The target was a PemK-like protein from Candidatus Wolfebacteria.

Target sequence: MSESAGTNTLGHLTKGNVIFWSGFEFYETGEKKDSLFLILTDVQNNCVLAIRATTKTEYFEKPSKIVKEFLLIQKGEEVVLPRKCVIDLNRIRELSVKKLKESWGKEIKKAGSVSDKTIHAIDKLVNSSKTIRRDWMRWILNSA

Starting binder sequence: MDVEEELKDLNLEEIAELGVVYMFNNEELFKQWLEYLLKNGLAEEAAEKFKEQAKLQTDDSEKQIQAKVDKFKEVLEEVKQ

The two are predicted to dock like this:
């Protein structure tokens, strides 16, 4: 028996892939924003880890001895990320695969993938972090 | 990791900056950060600077920031127990 259409769709939920989520809702407030999520992991326990790319970059462009776990991506560095943005490793989120399946092809689609260079830079930052949860670090670093 | 050792040489602005990192990344570290604030009588002073730092470090809306501040106060009361 072949895989269901939903399972095949979620073959796009792998490390380095970027998804677009139209009207992503922040459950604390009900606010919605169209969002790009960089997927950091393979699927485990019906979840992936991801980071919403932000174009509010000003804080990250200044030296800080405290906040170091981020990647500033310049315009043109990644085709899938068309504007200057930050991947903030202090804002990792769990995304439910069930929720992604329910909205796939509607509010959610694959936007593309980041380069291997960006993936390696992220792995390096994750590996040196003192603040990221250890179970999340292992999950990210063990994902292909 | 020893949160007290990370914080002892930081000024209040830097303490607040790191508190935001802990809140989003690691609840266990965040609770230890709050315990440090209580132990040193810094909780009230740190709350406003935490709010300012959360605004700087994130693209969260004012409502999202206030929800995080309200959570801060809730966990602070839990830690006092």
């Amino acid at each position: 028996m072949s895989e269901s259409a939903g399972t095949n769709t979620l073959g796009h939920l792998t490390k380095g892939n970027v998804i677009f989520w139209s009207g992503f809702e922040f459950y604390e407030t009900g606010e919605k924003k169209d969002s790009l999520f960089l997927i950091l992991t393979d699927v485990q326990n019906n979840c992936v880890l991801a980071i919403r790319a932000t174009t509010k970059t000003e804080y990250f462009e200044k030296p800080s001895k405290i906040v170091k776990e981020f990647l500033l991506i310049q315009k043109g560095e990644e085709v899938v990320l068309p504007r200057k943005c930050v991947i903030d490793l202090n804002r990792i989120r769990e995304l439910s695969v069930k929720k992604l399946k329910e909205s796939w092809g509607k509010e959610i689609k694959k936007a593309g993938s980041v380069s291997d260079k960006t993936i390696h830079a992220i792995d390096k930052l994750v590996n040196s972090s003192k603040t990221i949860r250890r179970d999340w670090m292992r999950w990210i670093l063990n994902s292909a | 990791m020893d949160v007290e050792e990370e914080l002892k040489d930081l000024n209040l602005e830097e303490i607040a900056e790191l508190g935001v990192v802990y809140m989003f990344n690691n609840e266990e570290l965040f609770k230890q950060w709050l315990e440090y604030l209580l132990k040193n009588g810094l909780a009230e002073e740190a709350a406003e600077k935490f709010k300012e730092q959360a605004k700087l470090q994130t693209d969260d809306s004012e409502k999202q920031i206030q929800a995080k501040v309200d959570k801060f106060k809730e966990v602070l009361e839990e830690v006092k127990q």

All structures and binding effects here were computed, not measured, and may be mistaken.

## Design 1

Binder helix 5 received K to E at position 63 and Q to K at position 64. K63 had only grazed target T29 and E31, while Q64 had packed against target F26 and T29. The predicted effect was negative, and the starting design remained the parent sequence. K64 formed a salt bridge with target E28, but it left F26 and sat near the positive R93. Binder S61 also lost its hydrogen bond to target E31. These costs may have outweighed the new ion pair.

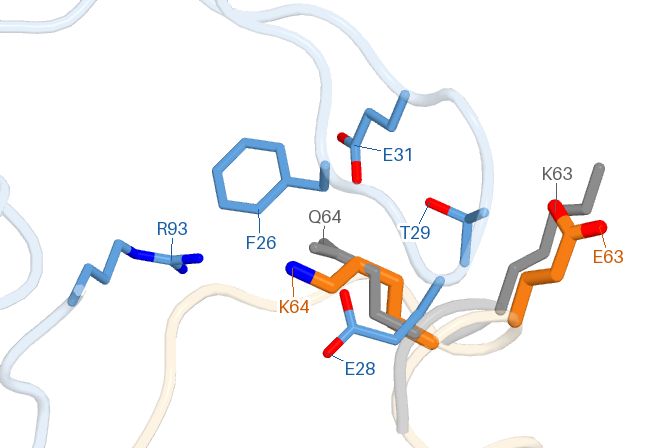
Q64K and K63E near target F26, E28, T29, E31 and R93, with old side chains gray, new ones orange and target residues blue. Each close-up shows one of several predicted models, with close polar atoms joined by dashes; the text counts only contacts that most of the models share.

## Design 2

In binder helix 2, the mutations were E to W at position 14 and L to I at position 18. Both old residues had packed on target I66, and E14 had also formed a salt bridge with target K65. The pair had a negative predicted effect. Both replacements still reached I66, but the K65 contact disappeared and binder L10 came off I66. Extra hydrophobic surface apparently did not make up for the lost charge pairing.

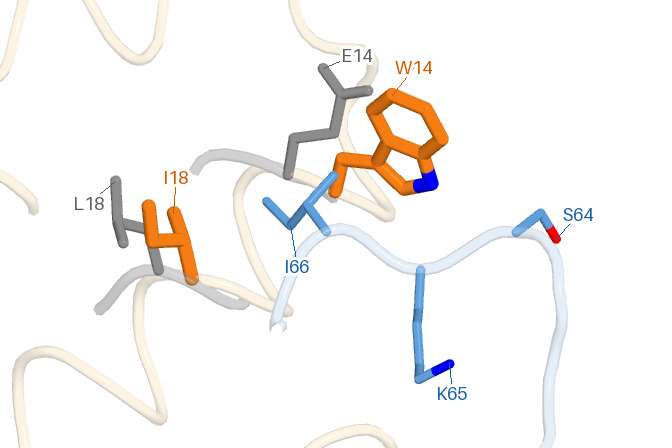
E14W and L18I beside target S64, K65 and I66.

## Design 3

Two binder loops changed, with N to H at position 26 and D to Q at position 60. N26 had lightly touched target T131 and R133, and D60 had made a salt bridge with target R91. The predicted effect was negative. H26 packed on R133, but neutral Q60 could not keep the salt bridge, a plausible cause. Binder N25 also traded its hydrogen bonds to target N90 and T131 for one to the T131 backbone.

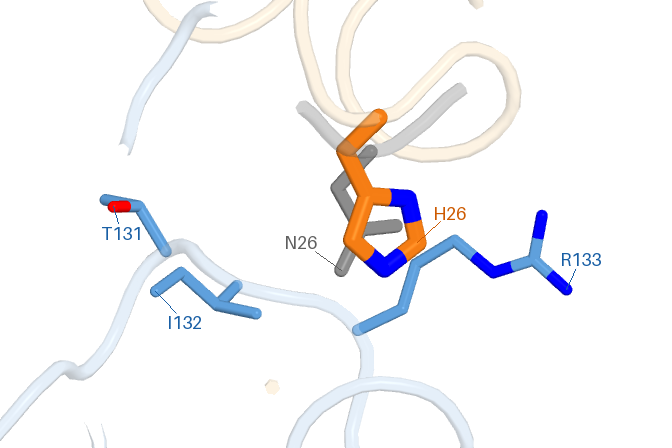
N26H with target T131, I132 and R133.

## Design 4

This design combined L to R at position 56, in binder helix 4, with D to L at position 60. L56 had rested against target Y59, and D60 had paired with target R91. Relative to the parent sequence, the predicted effect was negative. R56 scarcely reached Y59, and L60 packed on target F26 instead of pairing with R91. That hydrophobic contact seemed a poor exchange for the salt bridge, though either mutation could have been responsible.

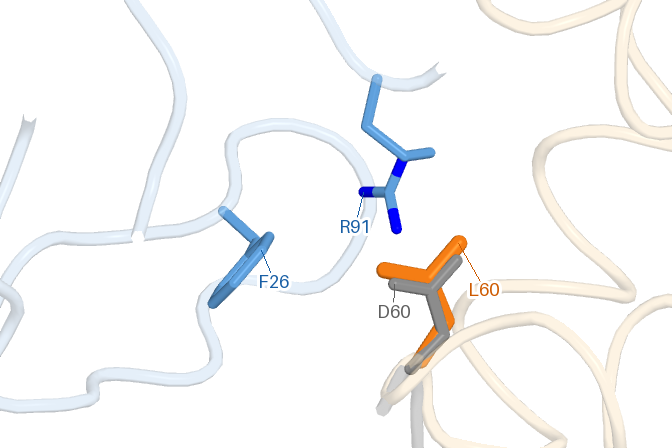
D60L with target F26 and R91.

## Design 5

The mutations were L to M at position 29, in binder helix 3, and D to Y at loop position 59. L29 had brushed target K130 and T131. D59 had made a salt bridge with target R52, a hydrogen bond to T54, a backbone hydrogen bond to K33 and a packing contact with K56. The predicted effect came out negative. M29 stayed peripheral, while the new tyrosine held only K56. Binder K55 and T58 lost their backbone hydrogen bonds to K56, suggesting that the aspartate had also helped position the surrounding chain.

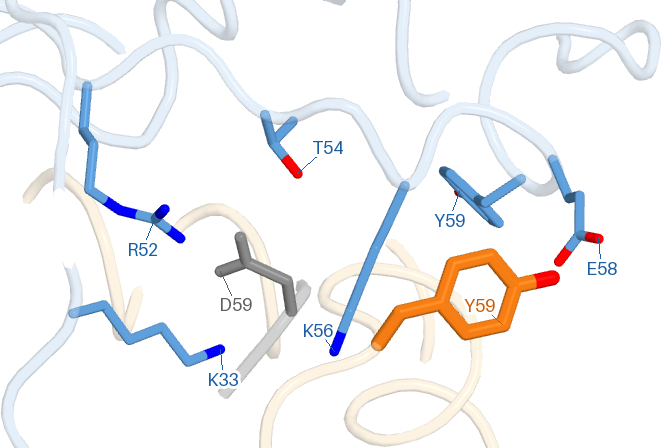
D59Y among target K33, R52, T54, K56, E58 and Y59.

## Design 6

The binder took M to W at position 1, E to L at position 17 and Y to T at position 22. M1 had packed on target K130 and Y22 on target T131. E17 had hydrogen-bonded to target Y59 and S64 while lying against I66 and V67. Together, their predicted effect was negative. L17 kept the packing but had no polar group for the hydrogen bonds, and W1 and T22 made only faint contact. Any of these losses might have contributed.

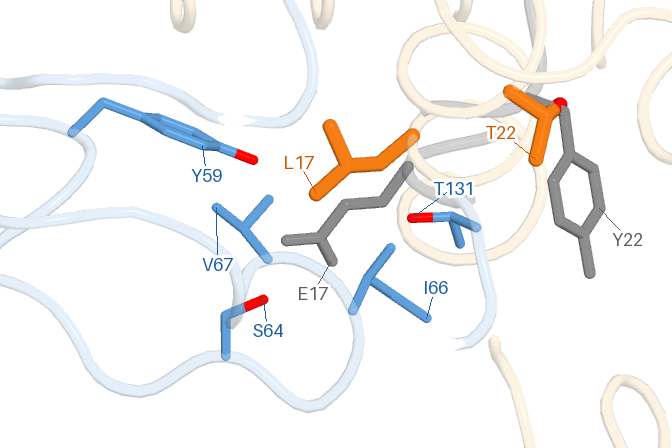
E17L and Y22T with target Y59, S64, I66, V67 and T131.

## Design 7

Y to L at position 22 was paired with S to A at loop position 61. Binder Y22 had packed on target T131, and S61 had hydrogen-bonded to target E31. A negative predicted effect followed. Leucine preserved the T131 packing, but alanine lacked the hydroxyl needed to bond with E31. That was the clearest possible cause, although binder N25 also slipped off target I132.

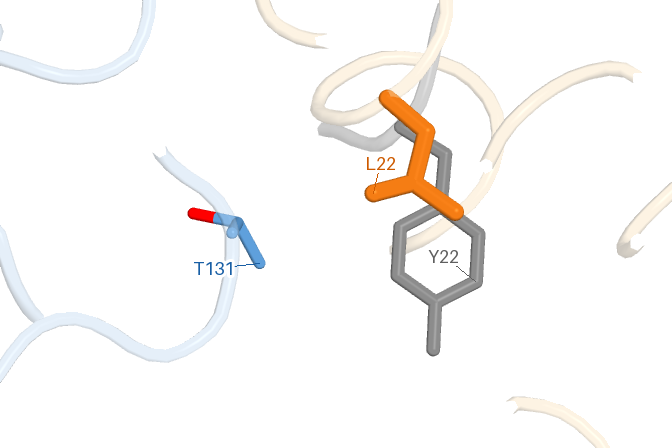
Y22L next to target T131.

## Design 8

The mutations were D to R at position 59 and K to R at position 68, in binder helix 5. D59 had engaged target K33, R52, T54 and K56, and K68 had formed a salt bridge with target E28. The predicted effect was negative. R59 retained only K56, and R68 lost E28 and approached target R91. Both arginines probably suited this positively charged surface poorly.

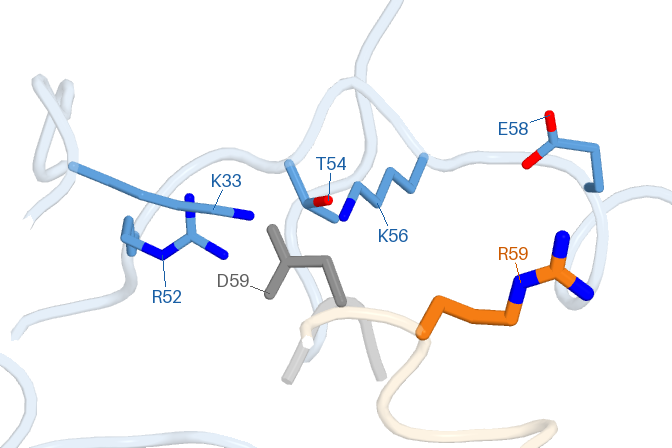
D59R among target K33, R52, T54, K56 and E58.

## Design 9

Here N to Q at position 26 accompanied D to Y at position 59. Binder N26 had barely met target T131 and R133, while D59 had sat among K33, R52, T54 and K56. The combination's predicted effect was negative. Q26 bonded to the T131 backbone and packed on R133, and the tyrosine packed on target T54, K56, F60 and R91. Yet the aspartate's polar contacts were gone, as were the neighboring backbone bonds to K56. Broader packing apparently could not replace them.

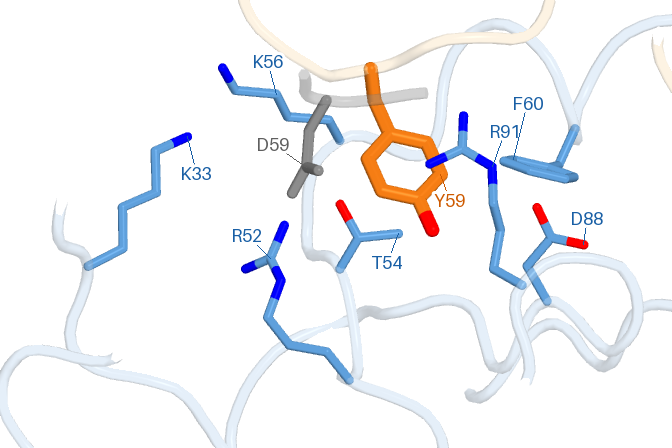
D59Y with target K33, R52, T54, K56, F60, D88 and R91.

## Design 10

Two binder charges were reversed: E to K at position 35, in helix 3, and K to E at position 68. E35 had no stable target contact, and K68 had paired with target E28. The predicted effect was positive, and this design became the parent sequence. K35 remained away from the target, E68 only grazed target R91, and binder T58 stopped packing on R91. These contacts did not explain the gain. An acid near R91 may have improved the electrostatics, but neither mutation was tested alone.

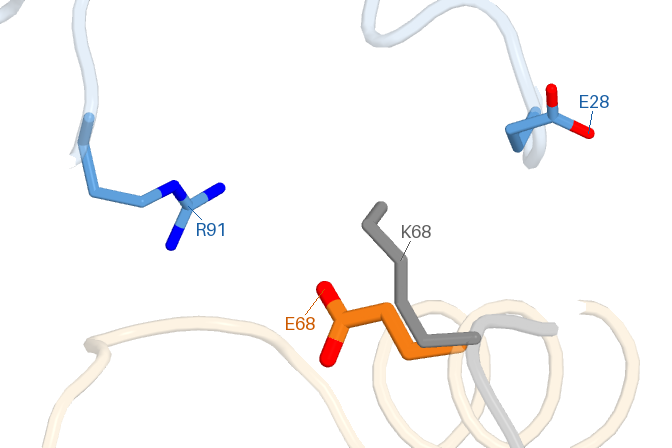
K68E with target E28 and R91.

## Design 11

The binder received E to Y at position 14, V to H at position 21 and K to W at position 55, in helix 4. E14 had contacted target K65 and I66, V21 had packed on N90 and T131, and K55 had made a backbone hydrogen bond to K56. The predicted effect was strongly negative. The binder could not be placed reliably, so its new contacts were unknown. Three added rings may have crowded the interface, and the K65 salt bridge was no longer possible from position 14.

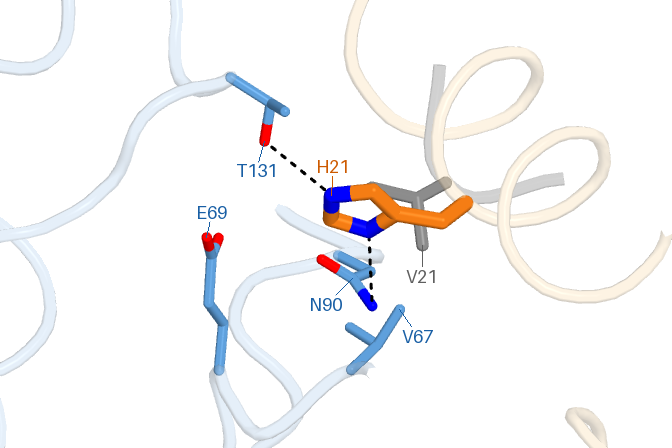
V21H near target V67, E69, N90 and T131.

## Design 12

The binder's loops took N to E at position 25, T to I at position 58 and D to F at position 59. N25 had hydrogen-bonded to target N90, and T58 to K56 through the backbone. In this parent sequence, D59 had formed salt bridges with both K33 and R52 of the target. The predicted effect was sharply negative, and no dependable binding arrangement emerged. Losing D59 was a likely contributor, given the earlier substitutions there, but the mutations could not be separated.

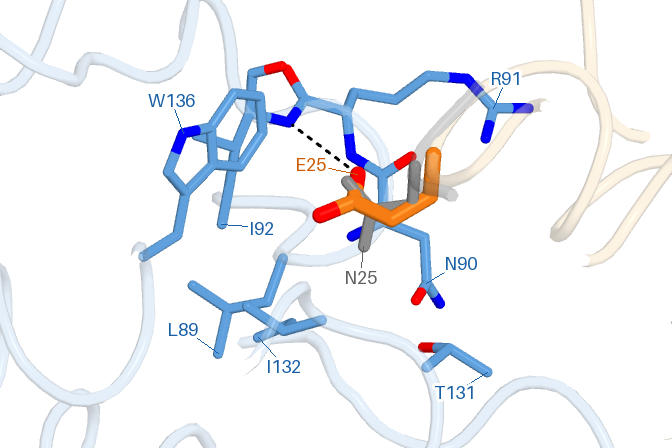
N25E with target L89, N90, R91, I92, T131, I132 and W136.

## Design 13

This design carried E to F at position 6 (helix 1), Q to N at position 57 (helix 4) and D to I at position 59. Binder E6 had paired with target K130, Q57 had packed on target Y59, and D59 had bridged target K33 and R52. A large negative effect was predicted, with the binder's placement left uncertain. Replacing two acids with hydrophobic residues probably removed charge pairing at separate parts of the interface.

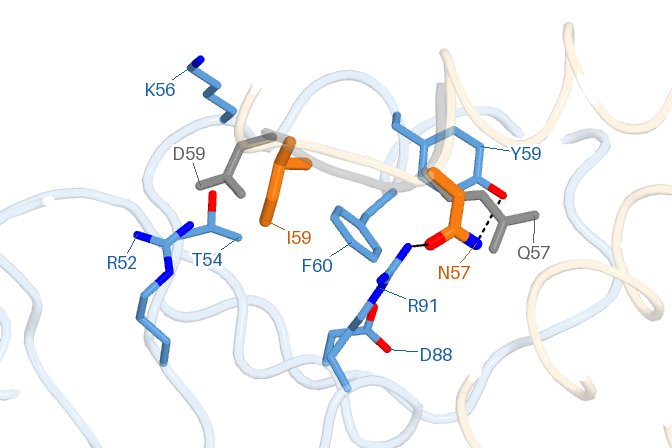
D59I and Q57N with target R52, T54, K56, Y59, F60, D88 and R91.

## Design 14

Two binder side chains were shortened, by E to S at position 14 and F to V at loop position 24. E14 had engaged target K65 and I66, and F24 had lain against target R91. The predicted effect was strongly negative. S14 lost K65 and hardly reached I66, while V24 still touched R91. Binder L10 left I66, and E17 exchanged its bond to target S64 for one to the I66 backbone. The missing salt bridge and the smaller surface against R91 may both have mattered.

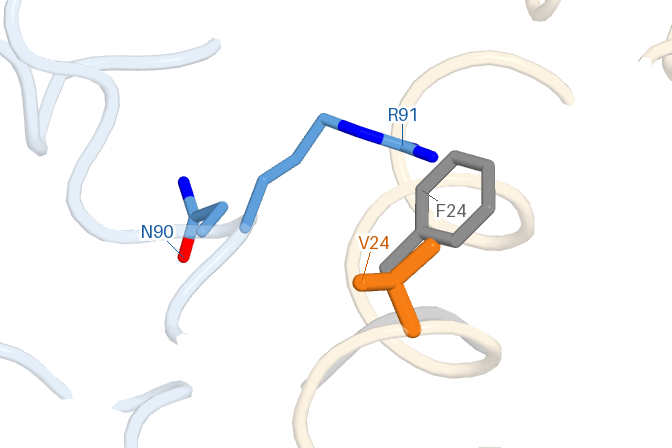
F24V beside target N90 and R91.

## Design 15

The mutations were V to I at position 21, in binder helix 2, and K to R at position 71, in helix 5. V21 had packed on target N90 and T131, whereas K71 had no lasting target contact. Their predicted effect was positive, making this the new parent sequence. I21 kept both partners, R71 stayed clear, and binder L29 settled onto T131, although some packing on target Y59, I66 and V67 was lost. Isoleucine's extra carbon may have filled the site better, but its contribution was not isolated.

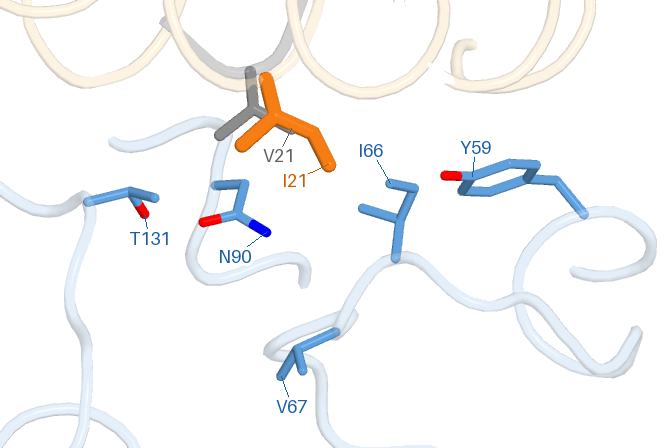
V21I with target Y59, I66, V67, N90 and T131.

## Design 16

E to M at position 17 was combined with D to W at position 60. Binder E17 had hydrogen-bonded to target Y59 and S64, and D60 had paired with target R91. The predicted effect was negative by a wide margin. M17 only packed on target I66, and W60 lay against F26 and R91. A salt bridge between binder E68 and R91, present in the parent sequence, also vanished. As with earlier mutations at these positions, packing seemed unable to replace the carboxylates.

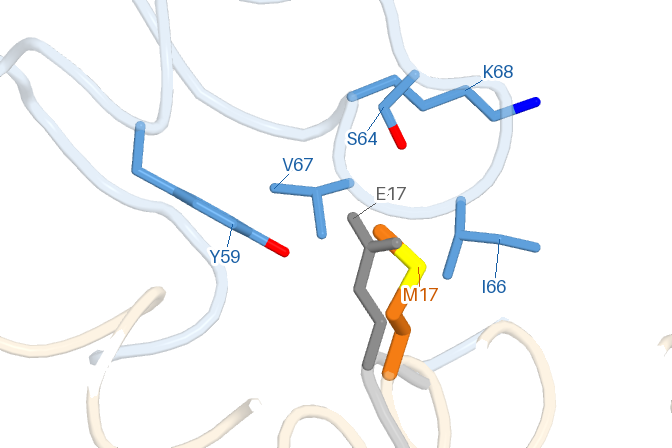
E17M with target Y59, S64, I66, V67 and K68.

## Design 17

Two binder glutamines changed, with Q to M at position 57 and Q to N at position 64. Q57 had packed on target Y59, and Q64 on target F26 and T29. The predicted effect was negative. M57 additionally reached target V67 and N64 hydrogen-bonded to T29, but the F26 contact was lost, as it had been with lysine. That may have contributed, along with binder E17 losing its bond to target S64.

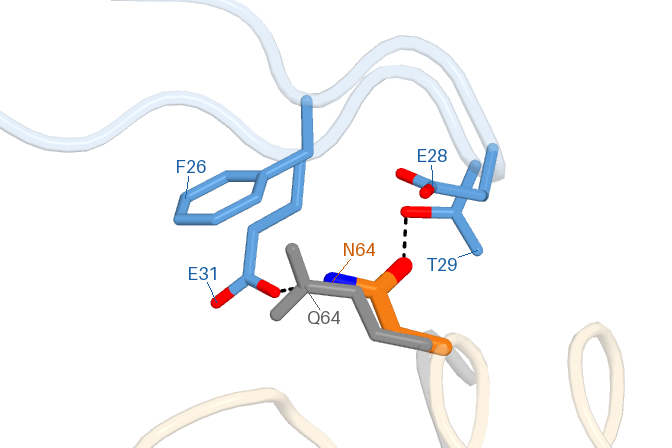
Q64N with target F26, E28, T29 and E31.

## Design 18

The mutations were M to S at position 23, W to Y at position 33 and A to L at position 47, in binder helices 2, 3 and 4. None of the old residues had steadily touched the target. The predicted effect was positive, and all three were kept. The replacements made no steady contact either, so any benefit was presumably indirect, perhaps through helix packing. Binder D9 gained a backbone bond to target K65, and F24 reached target R93. Binder N25 gave up bonds to target N90 and T131 and gained one to the L89 backbone.

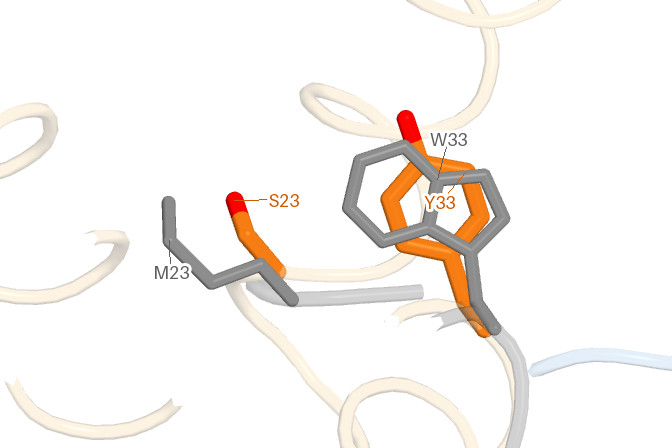
M23S and W33Y, with no target residue close enough to be drawn.

## Final design

Design 18 was the best overall, with a confidently modelled interface and a large positive predicted effect relative to the start. It carried V21I, M23S, W33Y, E35K, A47L, K68E and K71R.

Final binder sequence: MDVEEELKDLNLEEIAELGVIYSFNNEELFKQYLKYLLKNGLAEEALEKFKEQAKLQTDDSEKQIQAEVDRFKEVLEEVKQ

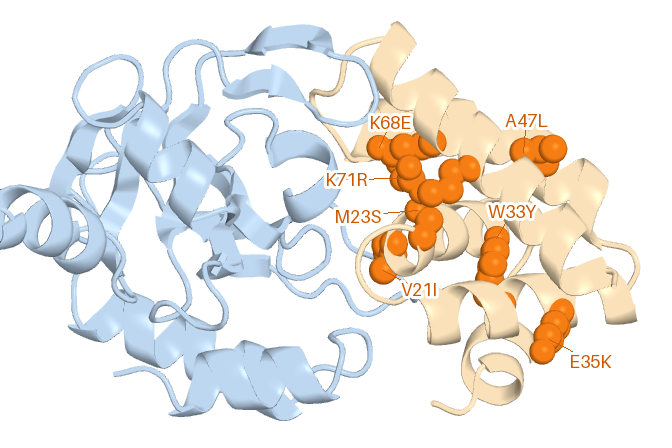
The whole final complex, with the target pale blue, the binder pale orange and side chains that differ from the start as orange spheres.

## What the predictions favored

The predictions favored binder acids facing the target's lysines and arginines. In the final model, D59 paired with target K33 and R52, D60 with R52 and R91, E68 with R91, E14 with K65 and E6 with K130. Every design that replaced D59, D60, E14 or E17 had a negative predicted effect, although each also carried other mutations.

Polar binder residues supplied the hydrogen bonds: E17 to target Y59, S61 to E31, N25 to the backbone of L89, N90 and I92, and positions 55 and 58 through the backbone to K56. Packing came from binder L10 and L18 on target I66, a branched aliphatic residue at position 21 on N90, Y22 and L29 on T131, F24 on R91 and R93, and Q64 on F26 and T29.

The predictions argued against trading interface acids for hydrophobic or aromatic residues, placing positive charge near target R52 or R91, and shortening the side chains at binder positions 24 and 64. The gains came from designs that kept the acidic anchors and made changes at the edge of the interface, conservatively within it, or away from it.